Side-chain replacements in a minibinder against a tail assembly chaperone

The target is a tail assembly chaperone, a type of protein that helps bacteriophages build their tails. Its site is largely helical, with aromatic and aliphatic side chains bordered by polar and acidic ones. Nothing here was measured in a binding experiment: all structures and outcomes are computed predictions.

Target sequence: MKEITKKIEYKGNEYKLVFNLNVMEEIQNKYGTVARWGEITDGGKKNEPNIKALRFGITCMINEGIEIDNDEKGTDIPLLTEKQVGRIISELGIEEVAEQMQSAVVDSTKSSEKNS

Starting binder sequence: SEEELEEIEELLEITAEFMRQLLEFLMKSRKPGSPMYKLFMAMFEAFAFEYEELKKKKKKLES

Here is the predicted structure of the unmutated complex.
């Protein structure tokens, strides 16, 4: 098992992106299936990306990171609201946020590979 | 123990189900190479890795 080390910076704060089963279950609970979440986020038949769906996914990843840190350190740092995360997306852009999410997921697997 | 094996088998099922859902999106995607496609591909690979790790743990407990 490997730590997730990808971080997003916003207004001087660093937010760790964590990808795990908790995040996937939250997405599944919200959208019925993860496949449906992907279809909605990618724009489906409308060809327009769904910002609300993307925002929910990265909110889950940020807040899982905060919750893990709180548990490990005995702190009570508040989670971000989706409105606050929406401001992060507005500043960084949809493509950058999606790429940061991808990097966090990729990093979760690369640390366990044998060299290379 | 039998309880540990049951937990691992449950995790294997959950992991496999998410992999099937991710693959469903990837196969239906009209935007290969898009940020969402790349994200779902990374997610699939992460769960495939976790699936193999769970299989290793199961094998150790069965020996």
């Amino acid at each position: 098992m490997k730590e997730i080390t990808k971080k997003i910076e916003y207004k001087g704060n660093e937010y760790k992106l964590v990808f795990n089963l908790n995040v996937m279950e939250e997405i599944q609970n919200k959208y019925g299936t993860v496949a449906r979440w992907g279809e909605i986020t990618d724009g489906g038949k409308k060809n327009e990306p769904n910002i609300k769906a993307l925002r929910f996914g990265i909110t889950c990843m940020i807040n899982e990171g905060i919750e893990i840190d709180n548990d490990e350190k005995g702190t009570d740092i508040p989670l971000l609201t989706e409105k606050q995360v929406g401001r992060i997306i507005s500043e960084l852009g949809i493509e950058e946020v999606a790429e940061q999410m991808q990097s966090a997921v990729v990093d979760s697997t690369k640390s366990s590979e044998k060299n290379s | 123990s039998e309880e540990e094996l049951e937990e691992i088998e449950e995790l294997l099922e959950i992991t496999a189900e998410f992999m099937r859902q991710l693959l469903e999106f990837l196969m239906k995607s009209r935007k290969p190479g898009s940020p969402m496609y790349k994200l779902f591909m990374a997610m699939f690979e992460a769960f495939a890795f976790e699936y193999e790790e769970l299989k290793k743990k199961k094998k150790k407990l069965e020996s």

The binder has 63 residues, forming two helices joined by a loop. Each mutant is made from, and compared with, the best design so far, called the current lead.

The first mutant, E53A, removes a helix 2 glutamate that has no lasting contact with the target. Predicted binding is essentially unchanged, and the starting design stays. The alanine only grazes target S116, suggesting a peripheral position.

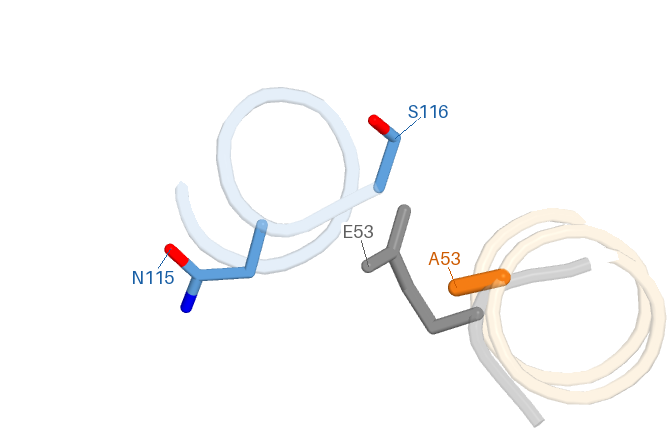
E53A near target N115 and S116, with the old side chain gray, the new one orange and target residues blue. Throughout, dashed lines are the polar contacts of just the one model drawn; a bond that most other predictions lack is treated as absent in the text.

F47M+E50Q alters helix 2, where F47 rests on target F19, L21 and M24 and E50 has no regular partner. The calculation favors this mutant, which becomes the current lead. M47 keeps target F19 and L21 but gives up M24, while Q50 reaches target L21. A flexible methionine and an uncharged neighbor may suit this nonpolar patch, though their contributions cannot be separated.

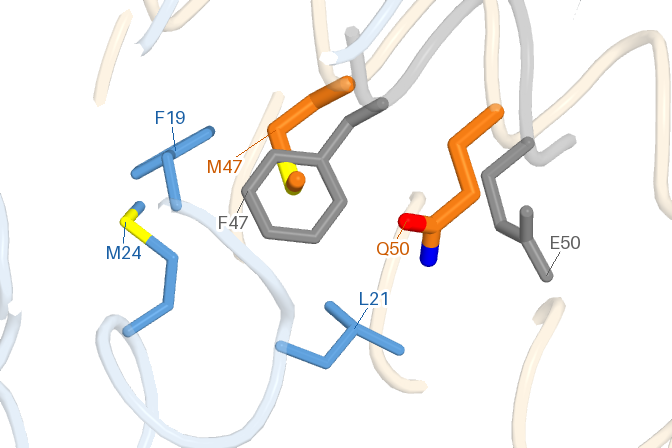
F47M+E50Q beside target F19, L21 and M24.

In F18V+F49Y, the helix 1 ring being replaced spans target L21, M24, E25, Q28 and V34, and the helix 2 ring meets target T109, S112 and E113. The result is a poorer predicted binder. Y49 adds hydrogen bonds to target S112 and the T109 backbone, but V18 hardly reaches the surface, and binder L22 loses target M24. The lost packing probably outweighs the new bonds.

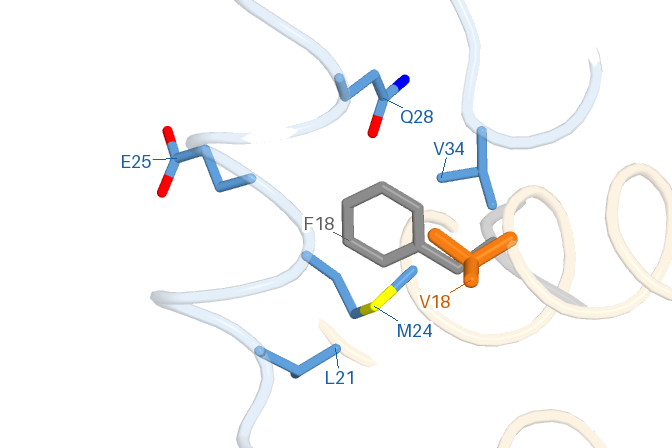
F18V with target L21, M24, E25, Q28 and V34.

F40N+A42D changes helix 2 residues that lie against target W37 and G38, and target V105, respectively. It is predicted to bind far more weakly. The binder cannot be placed reliably, so its new contacts are unknown. Burying an amide and a charge against nonpolar groups is plausibly costly.

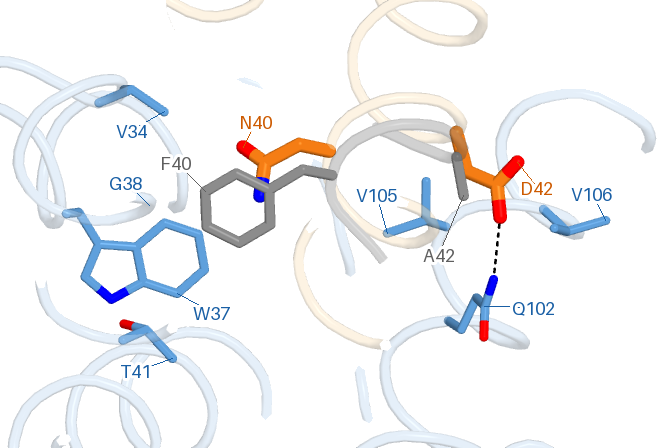
F40N+A42D with target residues including W37, G38 and V105.

I14K replaces a helix 1 isoleucine that just brushes target L21. The replacement is predicted to be advantageous and is carried forward. The lysine lies along target E25 and forms a salt bridge with it, so charge complementarity is the likely reason.

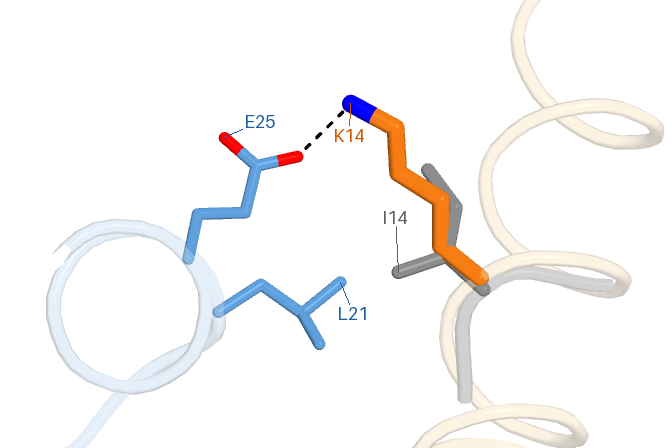
I14K near target L21 and E25.

S34R+F40G involves a loop serine that skims target D42 and the ring covering target V34, W37 and G38. This pair is disfavored by the calculation. R34 forms a salt bridge with target D42 and bonds to its backbone, while binder K31 loses its own bond there. G40 holds no stable contact, and the missing ring, together with glycine's weak helix propensity, probably explains the decline.

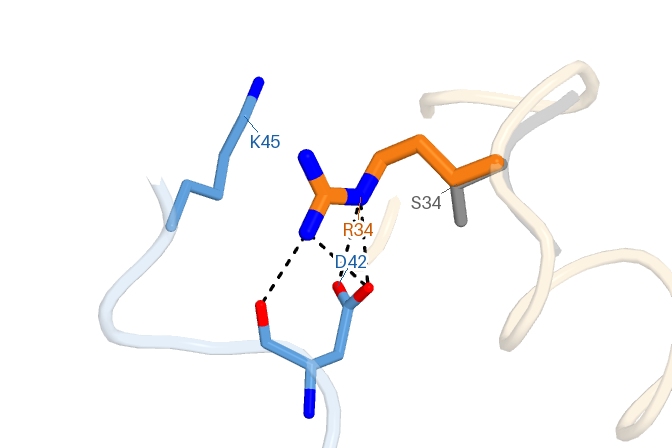
S34R beside target D42 and K45.

K31H+F40I replaces the same ring along with the loop lysine bonded to the backbone of target D42. It is predicted to be tolerated, without displacing the current lead. H31 makes only glancing contact, I40 retains target W37, and binder Q21 and L22 gain packing against target V34. An aromatic ring thus appears dispensable here, perhaps because neighbors compensate.

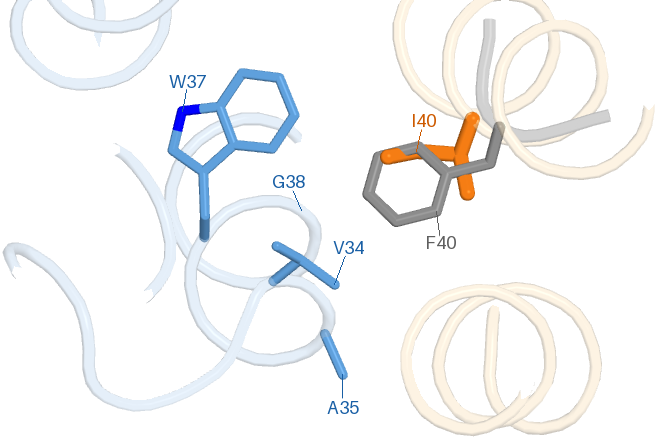
F40I with target V34, A35, W37 and G38.

L39F enlarges a helix 2 leucine seated on target M101 and Q102. The calculation strongly disfavors it. The ring reaches target W37, M61 and M101, but binder M47 loses target F19 and binder Q50 loses target L21. The extra bulk seems to shift the helix, disturbing contacts farther along it.

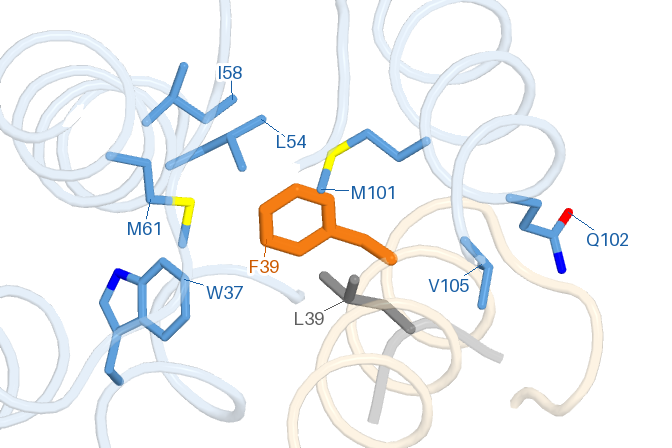
L39F among target residues including W37, M61, M101 and Q102.

F40Y adds a hydroxyl to the ring lying on target V34, W37 and G38. This mutant is predicted to bind more weakly. Tyrosine keeps those partners and hydrogen-bonds to the target backbone at V34 and G38. However, packing rearranges elsewhere, with binder L22, L39 and M43 losing target M24, Q102 and V105, respectively. Accommodating the hydroxyl may cost more than its bonds return.

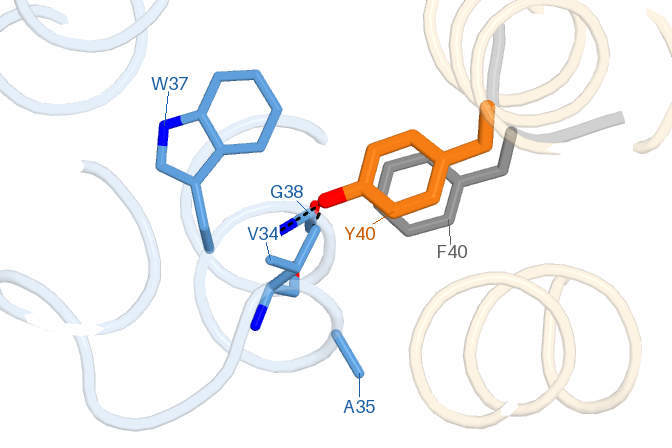
F40Y beside target V34, A35, W37 and G38.

K14Y exchanges the helix 1 lysine paired with target E25. The replacement is predicted to be damaging. Tyrosine still touches that glutamate and hydrogen-bonds to it, but cannot form a salt bridge, supporting the inference that positive charge matters here.

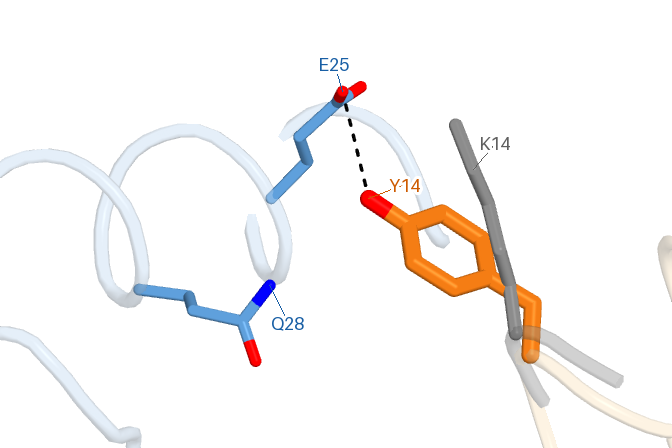
K14Y near target E25 and Q28.

F18S+L39D alters both helices, at the ring spread over the target surface around M24 and the leucine on target M101 and Q102. It is a much poorer predicted binder. No dependable binding arrangement emerges, presumably because small polar side chains cannot supply the lost hydrophobic packing.

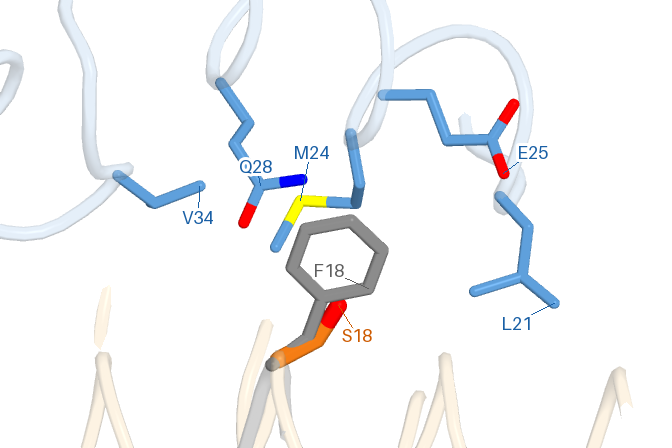
F18S laid onto the earlier design's pose, with target L21, M24, E25, Q28 and V34.

L11K+L22I replaces helix 1 leucines, the first grazing target L21 and the second resting on target M24. The mutant is predicted to bind more tightly and becomes the current lead. K11 settles against target L21, I22 keeps target M24, and binder M43 also gains that methionine. Lysine's long hydrocarbon stem and isoleucine's branching may improve the fit, but neither is tested alone.

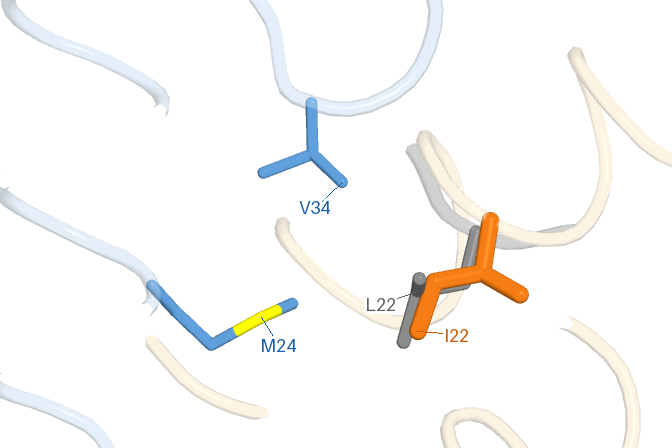
L22I beside target M24 and V34.

E7A+M27E changes helix 1 positions with no persistent target partners. The calculation shows no real preference, so the current lead stands. Neither new residue engages the target, which probably accounts for the indifference.

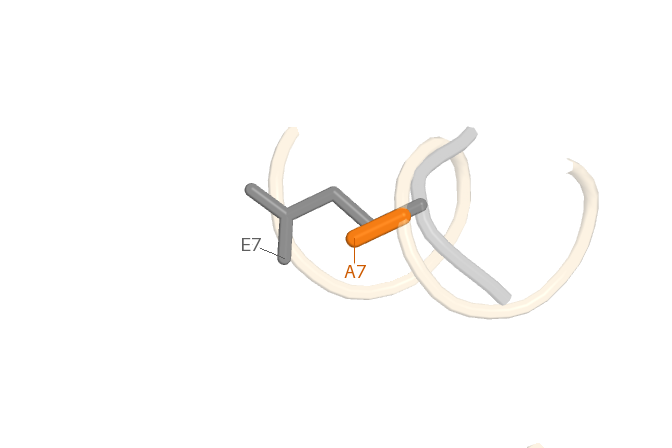
E7A, with no target residue close enough to draw.

K11F+L39W replaces the lysine on target L21 and the leucine now touching target W37, M101 and Q102. Together they are predicted to be severely damaging. F11 keeps the same partner and W39 reaches target F19, W37, M61 and M101, but binder A46 and M47 lose target F19 and binder I22 loses target M24. The resemblance to L39F points to excess bulk at position 39.

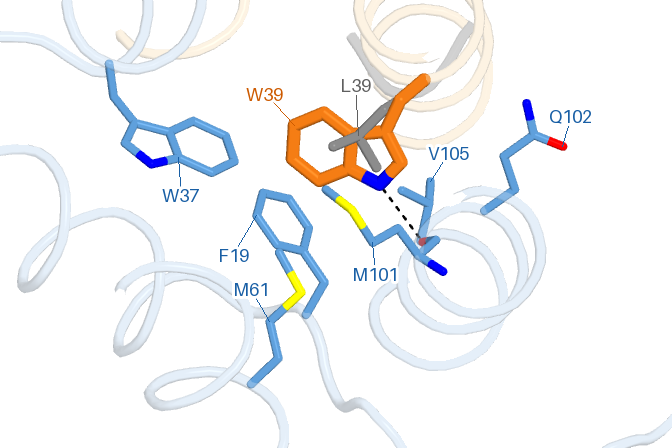
L39W among target residues including F19, W37, M61 and M101.

A16P replaces a helix 1 alanine that does not engage the target. Weaker binding is predicted. Proline is also free of steady contacts, so the interface offers no explanation; more likely it distorts the helix, since it lacks a backbone amide hydrogen.

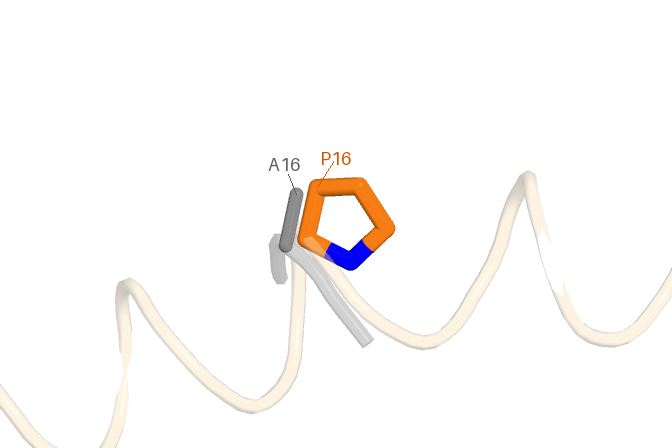
A16P, with no target residue near enough to show.

In K31R+F49I, the original lysine hydrogen-bonds to target N47 and the D42 backbone, and the phenylalanine lies on target T109 and S112. The pair is predicted to be tolerated but is not kept. Arginine retains target N47 and moves its backbone bond to target G44, while isoleucine retains target T109. Both positions seem to allow some latitude.

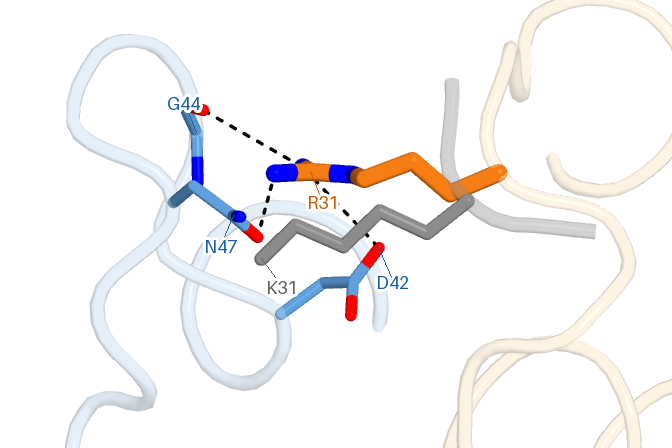
K31R near target D42, G44 and N47.

F40M+A46I alters the helix 2 ring on target V34, W37 and G38 and an alanine against target F19. It is heavily disfavored by the calculation. M40 keeps target V34 and W37, I46 extends to target I4 and K6 as well as F19, and binder M43 loses target V105. Since an earlier mutant tolerates isoleucine at 40, crowding at 46 is plausible, though the methionine may contribute.

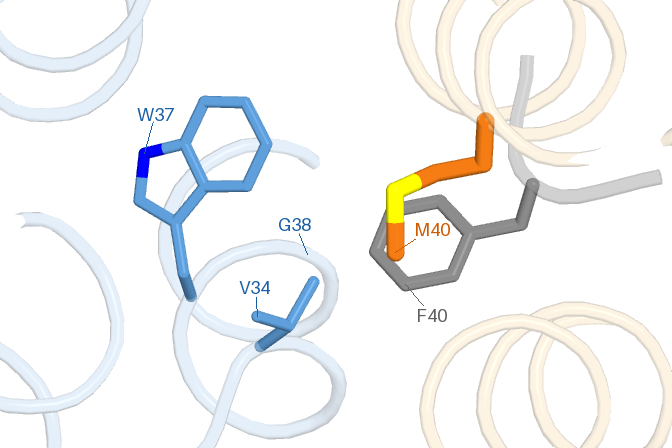
F40M with target V34, W37 and G38.

K31D+M36W replaces the loop lysine bonded to target D42 and N47 and a helix 2 methionine on target W37, T41 and D42. A poorer predicted binder results. D31 disengages, W36 trades target W37 for L54, and binder Q21 loses its bond to target Q28. Both the negative charge near an acidic surface and the bulky indole could be responsible.

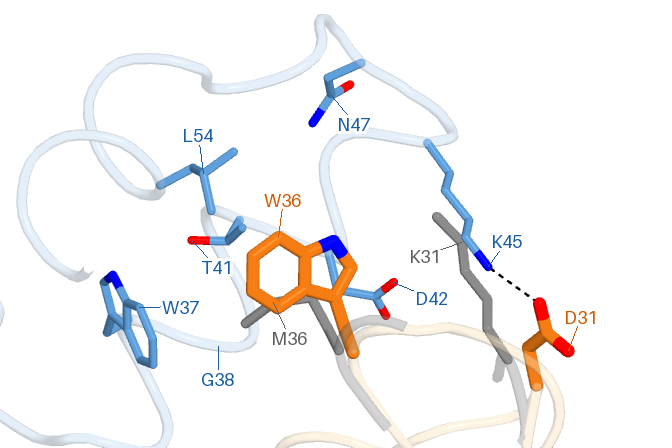
K31D+M36W with target residues including W37, T41, D42, N47 and L54.

S34L+A42H changes the loop serine skimming target D42 and the helix 2 alanine on target V105. Predicted binding stays about level, and the pair is not adopted. L34 leans on target D42, while H42 hydrogen-bonds to target Q102 and touches V105 and V106. Added contacts evidently need not bring a gain.

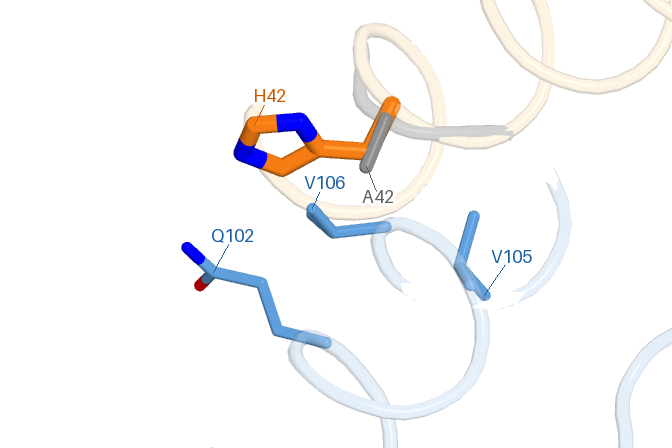
A42H beside target Q102, V105 and V106.

The best design overall carries L11K+I14K+L22I+F47M+E50Q. It is a far better predicted binder than the starting design, with a confidently modelled interface.

Final sequence: SEEELEEIEEKLEKTAEFMRQILEFLMKSRKPGSPMYKLFMAMFEAMAFQYEELKKKKKKLES

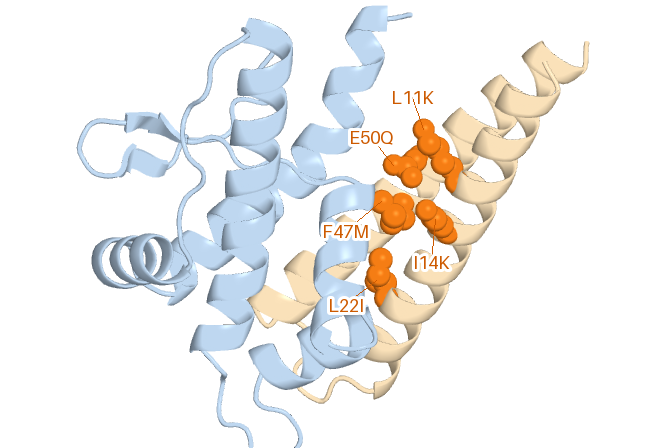
The final complex, with the target pale blue, the binder pale orange and side chains that differ from the start as orange spheres.

The predictions favor a closely fitted hydrophobic core: phenylalanine at binder position 18, leucine at 39, and phenylalanine or possibly isoleucine at 40, supported by binder I22, M36, M43, M47 and a small A46. Around it they favor a positive charge at 14 facing target E25, binder K11 and Q50 against target L21, and a hydrogen-bond donor at 31. Apart from positions 14, 39 and 40, these preferences rest on paired replacements or modelled contacts alone.

The predictions disfavor aromatic bulk at 39, tyrosine at 14 or 40, and proline within helix 1. Paired mutants also caution against shrinking 18, making the core polar, enlarging 36 or 46, and placing an acid at 31. In these models, preserving the fit of the core counts for more than adding hydrogen bonds.